# Side chains at the interface of a minibinder and Cx9C motif-containing protein 4

The target was mitochondrial Cx9C motif-containing protein 4 from leotiomyceta: MPSFHTKKRFSLTTAQAPKDDITTDPPCHPRACAIQNCIQKNNYDESKCKAEIDALYECCNAFYEKNGDAAKTVSCPKANLLRLKMRQLAQEKASK

The starting design was a helical minibinder of 74 residues: SEEEARKEGRKMKKAALEVAKAKGLSEKEVRELAEEAYEDFKEYVKSTGREGEPFEQHLPLLLQIFLQKVRFSN

Predicted starting complex, target first:
Amino acid sequence: MPSFHTKKRFSLTTAQAPKDDITTDPPCHPRACAIQNCIQKNNYDESKCKAEIDALYECCNAFYEKNGDAAKTVSCPKANLLRLKMRQLAQEKASK
Amino acid sequence: SEEEARKEGRKMKKAALEVAKAKGLSEKEVRELAEEAYEDFKEYVKSTGREGEPFEQHLPLLLQIFLQKVRFSN
């Protein structure tokens, strides 16, 4: 996104943890990009990109915690769907 | 360049369609998700004041939004 001028990208990489990306434009955009890159690299097999998907969900959860469930970003599902998807993913990990 | 943006857009579209196939989405469901992605894209462009930028610069974002909507579908 060319609107970023500075400042977060230079001496302090913009994200060590996914929740640090809730201030990007759009919020959580780097996490969505990471999923896209992973899917393309892995022959469009989403199942190989669970870590990247988890990172997006963590970012989206932090976004809604700070801004309220009525807030919007194109990088994230609506808050109720996000919670459903996070619960589903947690169940998959527990059953393995 | 414009050609590079279109090439990247085709890769993103392919990614979204492959994920949609794996989820068993119908063609109608996929088209509806694409339309939703376009509406969200337009709202983002308007709310950020970017209407004046060439569309090709936005194509990767539009298709990323589309991929995410496909990924979040049931």
């Amino acid at each position: 996104m060319p609107s970023f001028h500075t400042k977060k990208r230079f001496s302090l990489t913009t994200a060590q943890a996914p929740k640090d990306d809730i201030t990007t434009d759009p919020p959580c955009h780097p996490r969505a990009c990471a999923i896209q890159n992973c899917i393309q690299k892995n022959n469009y097999d989403e199942s190989k990109c669970k870590a990247e998907i988890d990172a997006l969900y963590e970012c989206c959860n932090a976004f809604y915690e700070k801004n309220g469930d009525a807030a919007k970003t194109v990088s994230c599902p609506k808050a109720n769907l996000l919670r459903l998807k996070m619960r589903q993913l947690a169940q998959e990990k527990a059953s393995k | 360049s414009e050609e590079e943006a279109r090439k990247e857009g085709r890769k993103m579209k392919k990614a979204a369609l492959e994920v949609a196939k794996a989820k068993g989405l119908s063609e109608k469901e996929v088209r509806e998700l694409a339309e939703e992605a376009y509406e969200d894209f337009k709202e983002y462009v308007k709310s950020t004041g970017r209407e004046g930028e060439p569309f090709e610069q936005h194509l990767p974002l539009l298709l990323q939004i589309f991929l995410q909507k496909v990924r979040f579908s049931n």

On the target, the site included a helical stretch from H29 to Q40 and further helical residues, among them E46, I53, L56, Y57 and K85. Loops contributed D25, P26, Y44, K72 and the run from V74 to P77. Both chains had a tyrosine at position 44.

All structures and effects on binding came from computational prediction, and none was measured. Each mutant was built from and compared with the reference, meaning the best design up to that point. Mutations were always in the binder.

## Helices 2 and 3 against the target's central helix and loops

The first mutant was D40L/L67S. Binder D40, in helix 2, only grazed target V74, while L67, in helix 3, rested against target Q36. The pair appeared to have no real effect on predicted binding, and the starting design remained the reference. L40 stayed at the margin of V74, and the short S67 nearly lost touch with Q36. Either both mutations mattered little or their effects cancelled.

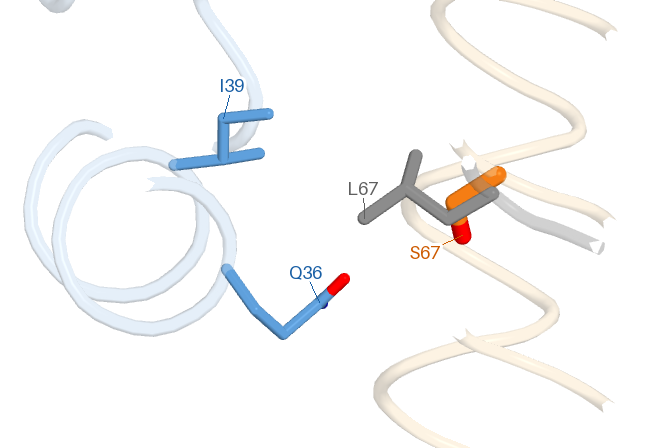
L67S near target Q36 and I39, with the old side chain in gray, the new one in orange and target residues in blue. Throughout, dashed lines are the polar contacts of just the one model drawn; only those that persist from model to model count as bonds in the text.

Q68V/F72L altered two residues of helix 3. Binder Q68 lay loosely among target A32, I35, L56 and S75, and F72 sat against target Y57 and P77. Basically, the pair pushed predicted binding far downward. The mutant could not be placed reliably on the target. Both side chains had shrunk, so lost packing was a plausible cause, though neither mutation could be blamed alone.

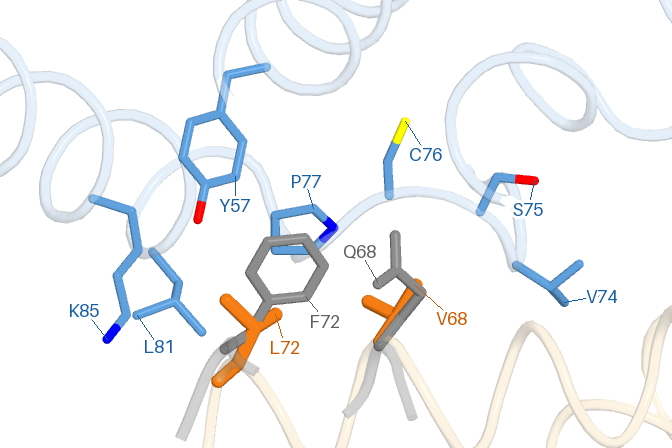
Q68V/F72L with target Y57, V74 to P77, L81 and K85.

Q68Y changed only the glutamine, with its slight contacts to target A32, I35, L56 and S75. In terms of predicted binding, it was a long step backward from the reference. No dependable complex emerged. The space around position 68 may have been too tight for a rigid aromatic ring.

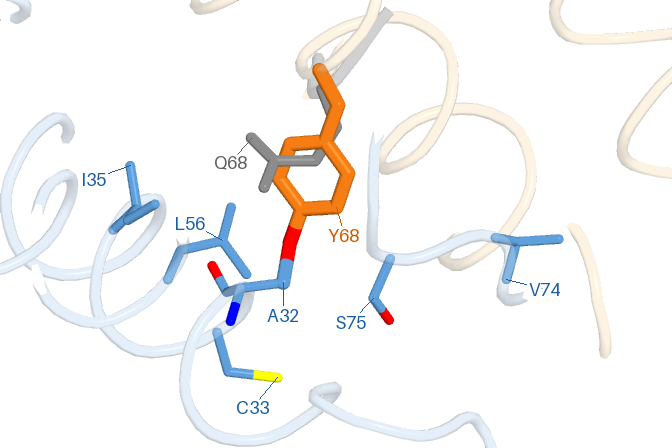
Q68Y among target A32, C33, I35, L56, V74 and S75.

Y44R replaced the binder's helix 2 tyrosine, which hydrogen-bonded to target D25 and lay against P26. The short version for Y44R: likely much worse binding in the prediction. The binder's position became uncertain. Arginine could in principle pair with an aspartate, but it probably could not reproduce the fit of an aromatic face on proline.

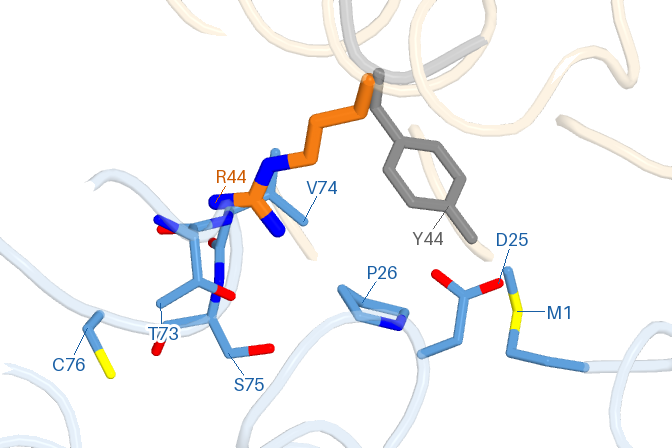
Y44R laid onto the earlier design's pose, near target D25, P26 and T73 to C76.

Y44I put a branched hydrocarbon in place of the same tyrosine beside target D25 and P26. It seemed to leave computed affinity far lower, again without a trustworthy binding mode. Isoleucine has neither a ring nor a hydroxyl. Together with Y44R, this suggested that the position needed tyrosine's combination of flat packing and hydrogen bonding.

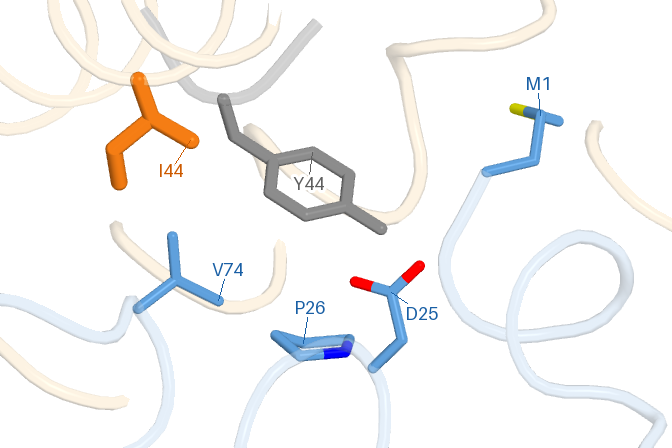
Y44I with target M1, D25, P26 and V74.

## The two ends of helix 3 and the flanking helices

R71K exchanged one positive residue for another where the binder's arginine lay along target I35, E46 and I53 and formed a salt bridge with E46. The mutation appeared to impair modelled binding. Lysine kept all those contacts, and binder F72 even gained one with target L56, so the contacts did not explain the loss.

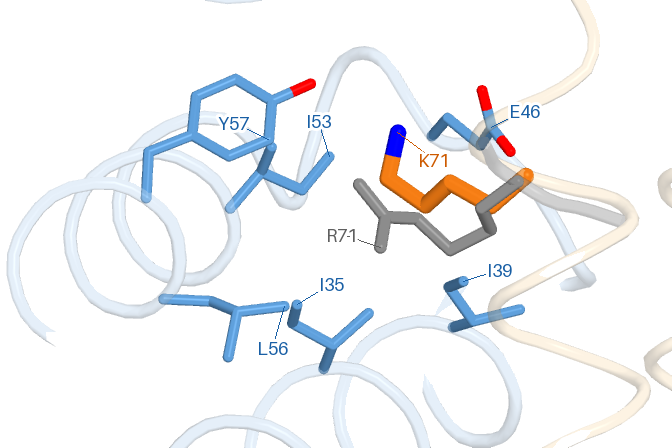
R71K with target I35, I39, E46, I53, L56 and Y57.

A15K/F72W enlarged both A15, which met target Y44 from helix 1, and F72, which met target Y57 and P77. The pair pushed predicted binding downward. K15 still touched target Y44. W72 reached target L56, C76, P77, L81 and K85, with a hydrogen bond to Y57 and a backbone hydrogen bond to K85, and binder E8 gained a hydrogen bond to target Q40.

Elsewhere, however, binder E18 left target Y44, Q64 lost its hydrogen bond to target H29, and L67 left target Q36. The added bulk may have shifted the binder, enriching one patch at the expense of others.

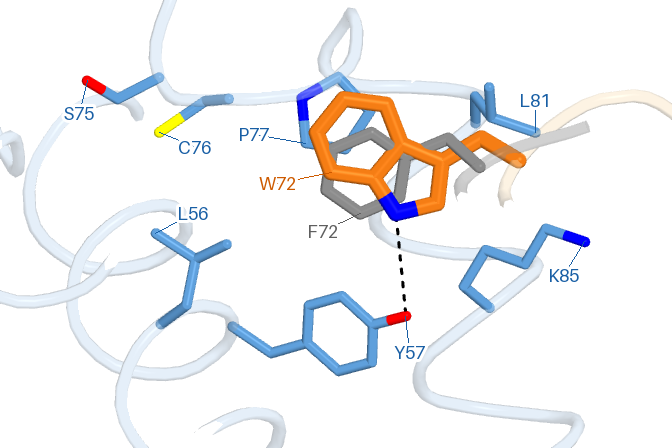
F72W with target L56, Y57, S75 to P77, L81 and K85.

L61I rearranged a side chain early in helix 3 that only brushed target M1 and H29. For predicted binding, it was a step backward from the reference. The complex was too uncertain for its contacts to be read. Isoleucine branches closer to the backbone and suits helices less well, so the cost may have arisen within the binder itself.

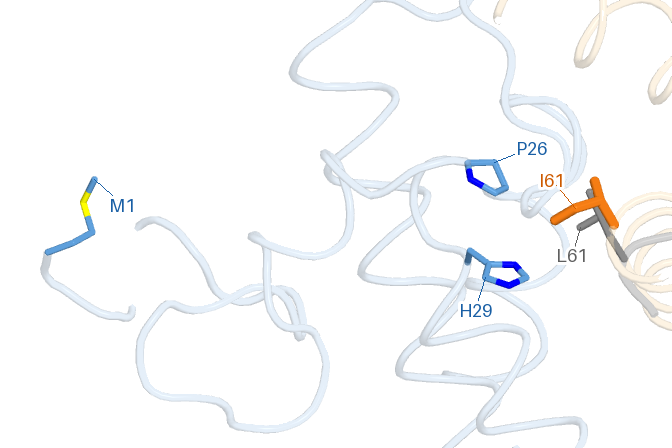
L61I near target M1, P26 and H29.

E43D/L61Y changed that lightly engaged leucine together with binder E43, which formed a salt bridge with target K72. In short, the prediction was for weaker binding, and no reliable arrangement was found. The shorter aspartate may have struggled to reach K72, or tyrosine, like isoleucine, may have fitted poorly in leucine's place.

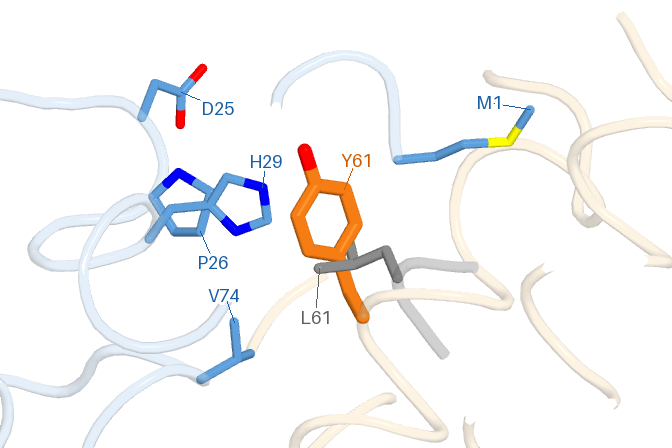
L61Y with target M1, D25, P26, H29 and V74.

Y44L/F72V removed two of the binder's rings, one facing target D25 and P26, the other target Y57 and P77. It seemed that the pair left expected affinity far lower. The chains had no convincing placement together. This agreed with the earlier mutants at binder position 44, but left the separate cost of F72V unknown.

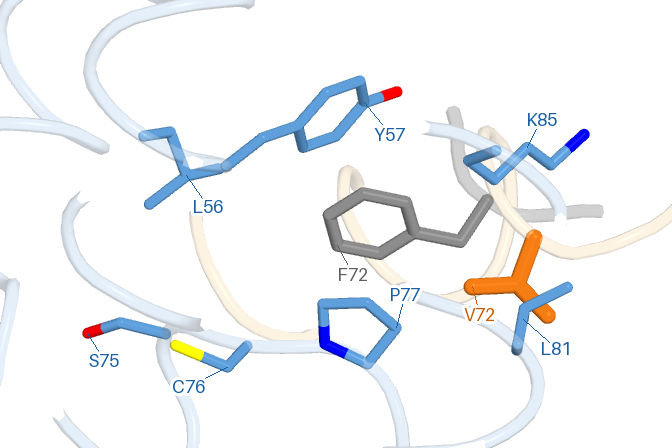
F72V laid onto the earlier design's pose, near target L56, Y57, P77 and their neighbours.

R71I, still on the starting design, replaced the arginine that touched target I35 and I53 and paired with E46. It appeared to improve predicted binding greatly, and this mutant became the reference. I71 lay against E46 and I53 without a salt bridge. Binder Q68 now hydrogen-bonded to the backbone of target V74 and met S75, while F72 gained target L56. A compact nonpolar residue probably let helix 3 settle better than either long cation had.

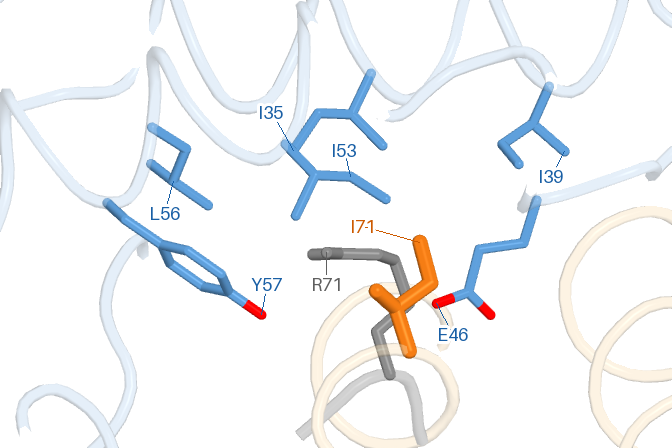
R71I with target I35, I39, E46, I53, L56 and Y57.

I71H put a polar ring where the isoleucine met target E46 and I53. Basically, it drove modelled binding sharply downward. H71 kept both contacts and hydrogen-bonded to target E46 and Y57, and F72 reached target K85. But binder V19 lost target Y44, and hydrogen bonds vanished from Q64 to target Q36 and from Q68 to the backbone of target S75. The new polar bonds apparently could not make up for a poorer overall fit.

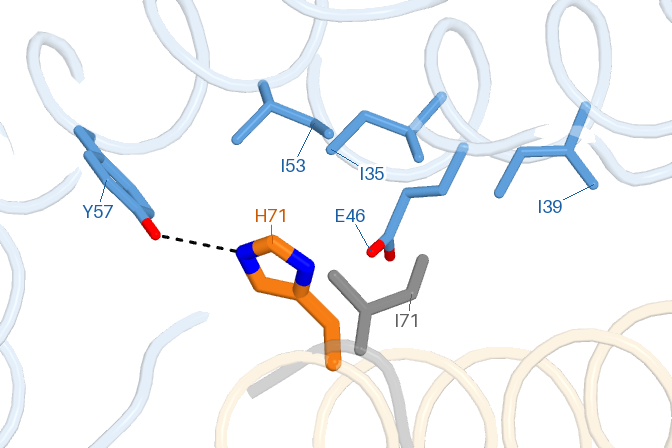
I71H with target I35, I39, E46, I53 and Y57.

## The edge of helix 2 and the face of helix 1

D40H replaced the binder aspartate that skimmed target V74. In terms of computed binding, it was a step back from the R71I reference. Histidine made fuller contact with V74, which by itself did not account for the decline. Since leucine had been tolerated here alongside L67S, the ring seemed a likelier cause than the loss of negative charge.

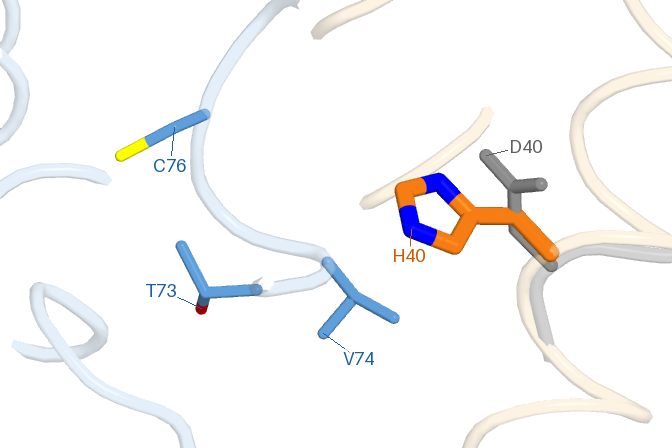
D40H beside target T73, V74 and C76.

K11E reversed the charge of a helix 1 residue in marginal contact with target Q40. The short version for K11E: likely no change in predicted binding. Glutamate stayed just as peripheral, suggesting that charge mattered little here, and the mutation was not kept.

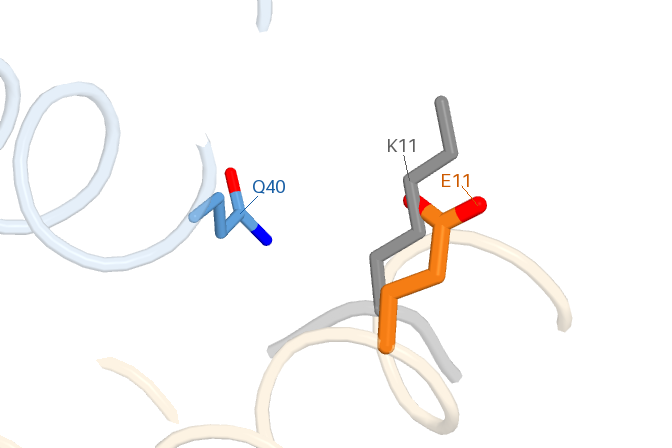
K11E near target Q40.

M12R changed the neighbouring methionine, which leaned on target Q36. It seemed to leave predicted affinity much higher, and M12R/R71I became the reference. R12 still lay against Q36, while binder Q64 gained contact with target C33 and L67 with target I39. Hydrogen bonds were lost from binder E8 and Q64 to Q36, and from Q68 to the backbone of target S75.

Arginine may have preserved methionine's packing while offering a tip better suited to polar surroundings. These mixed changes did not clearly explain so large a gain.

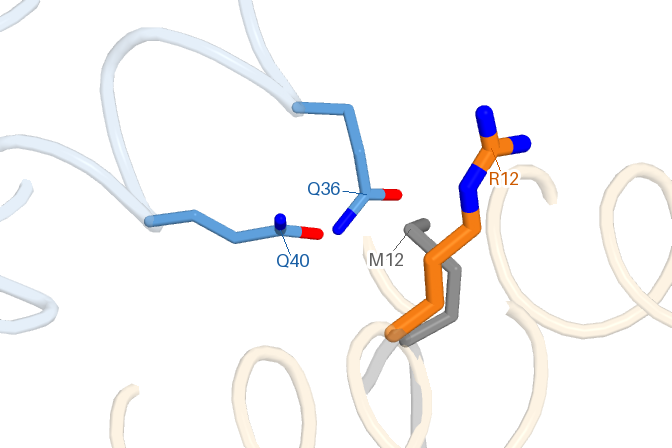
M12R with target Q36 and Q40.

E18M replaced a binder glutamate that rested on target Y44. It appeared to have no effect on modelled binding and was not carried forward. Methionine met the same ring, so this contact probably depended more on the body of the side chain than on its charge.

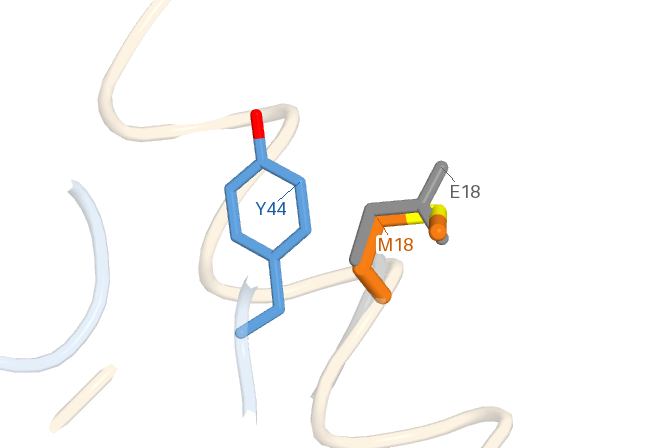
E18M against target Y44.

## The middle of helix 3

L63M/Q68L combined two helix 3 mutations. Binder L63 scarcely reached target Q36, whereas Q68 hydrogen-bonded to the backbone of target V74 and lay against S75. In terms of predicted binding, the pair was an improvement over the reference, and both mutations were kept. M63 remained marginal, L68 held the S75 contact without the hydrogen bond, and binder Q64 lost target C33.

Leucine, between valine and tyrosine in size, may have suited the largely nonpolar space by target A32, I35 and L56. Neither mutation was tried alone, however, so the credit belonged to the pair.

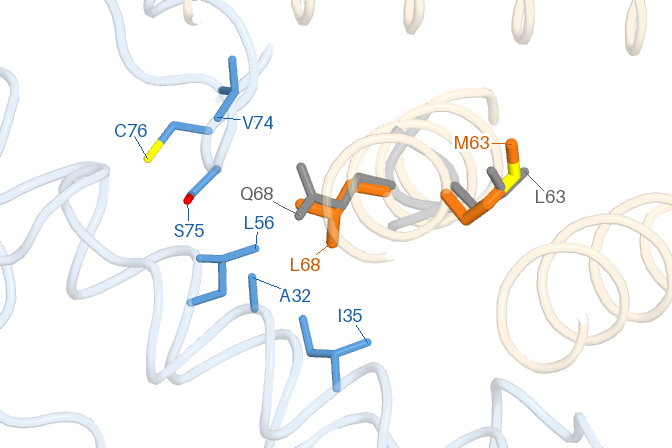
L63M/Q68L with target A32, I35, L56 and V74 to C76.

## The whole interface

The best design overall was M12R/L63M/Q68L/R71I, with a confidently modelled interface and far better predicted binding than the start: SEEEARKEGRKRKKAALEVAKAKGLSEKEVRELAEEAYEDFKEYVKSTGREGEPFEQHLPLLMQIFLLKVIFSN

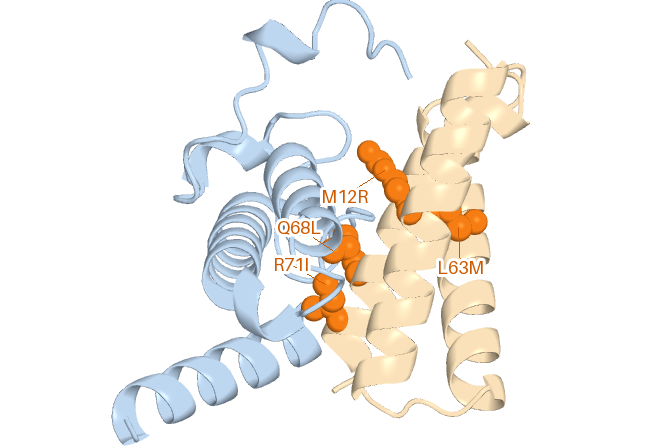
The final complex, with the target in pale blue, the binder in pale orange and the side chains of M12R/L63M/Q68L/R71I as orange spheres.

The predictions favored a largely nonpolar face on binder helix 3. Isoleucine at 71, against target E46 and I53, was preferred to arginine, lysine or histidine despite their polar bonds. Leucine at 68 did well in company with M63, while tyrosine there fared very badly. F72 covered target L56, Y57, C76 and P77, and every mutant that replaced it ranked lower, although each carried a second mutation.

On helix 2, the predictions favored tyrosine at 44, facing target D25 and P26. On helix 1, they preferred arginine to methionine at 12, beside target Q36, while K14, A15, E18 and V19 surrounded target Y44. The best design also had salt bridges from binder K23, E43 and R50 to target E46, K72 and D25 respectively, and a hydrogen bond from Q64 to target H29, none of them tested in isolation.

Binder positions 11 and 18 tolerated the mutations tried. The predictions argued against replacing binder Y44 or L61, against histidine at 40, and against choosing a side chain merely because it added contacts.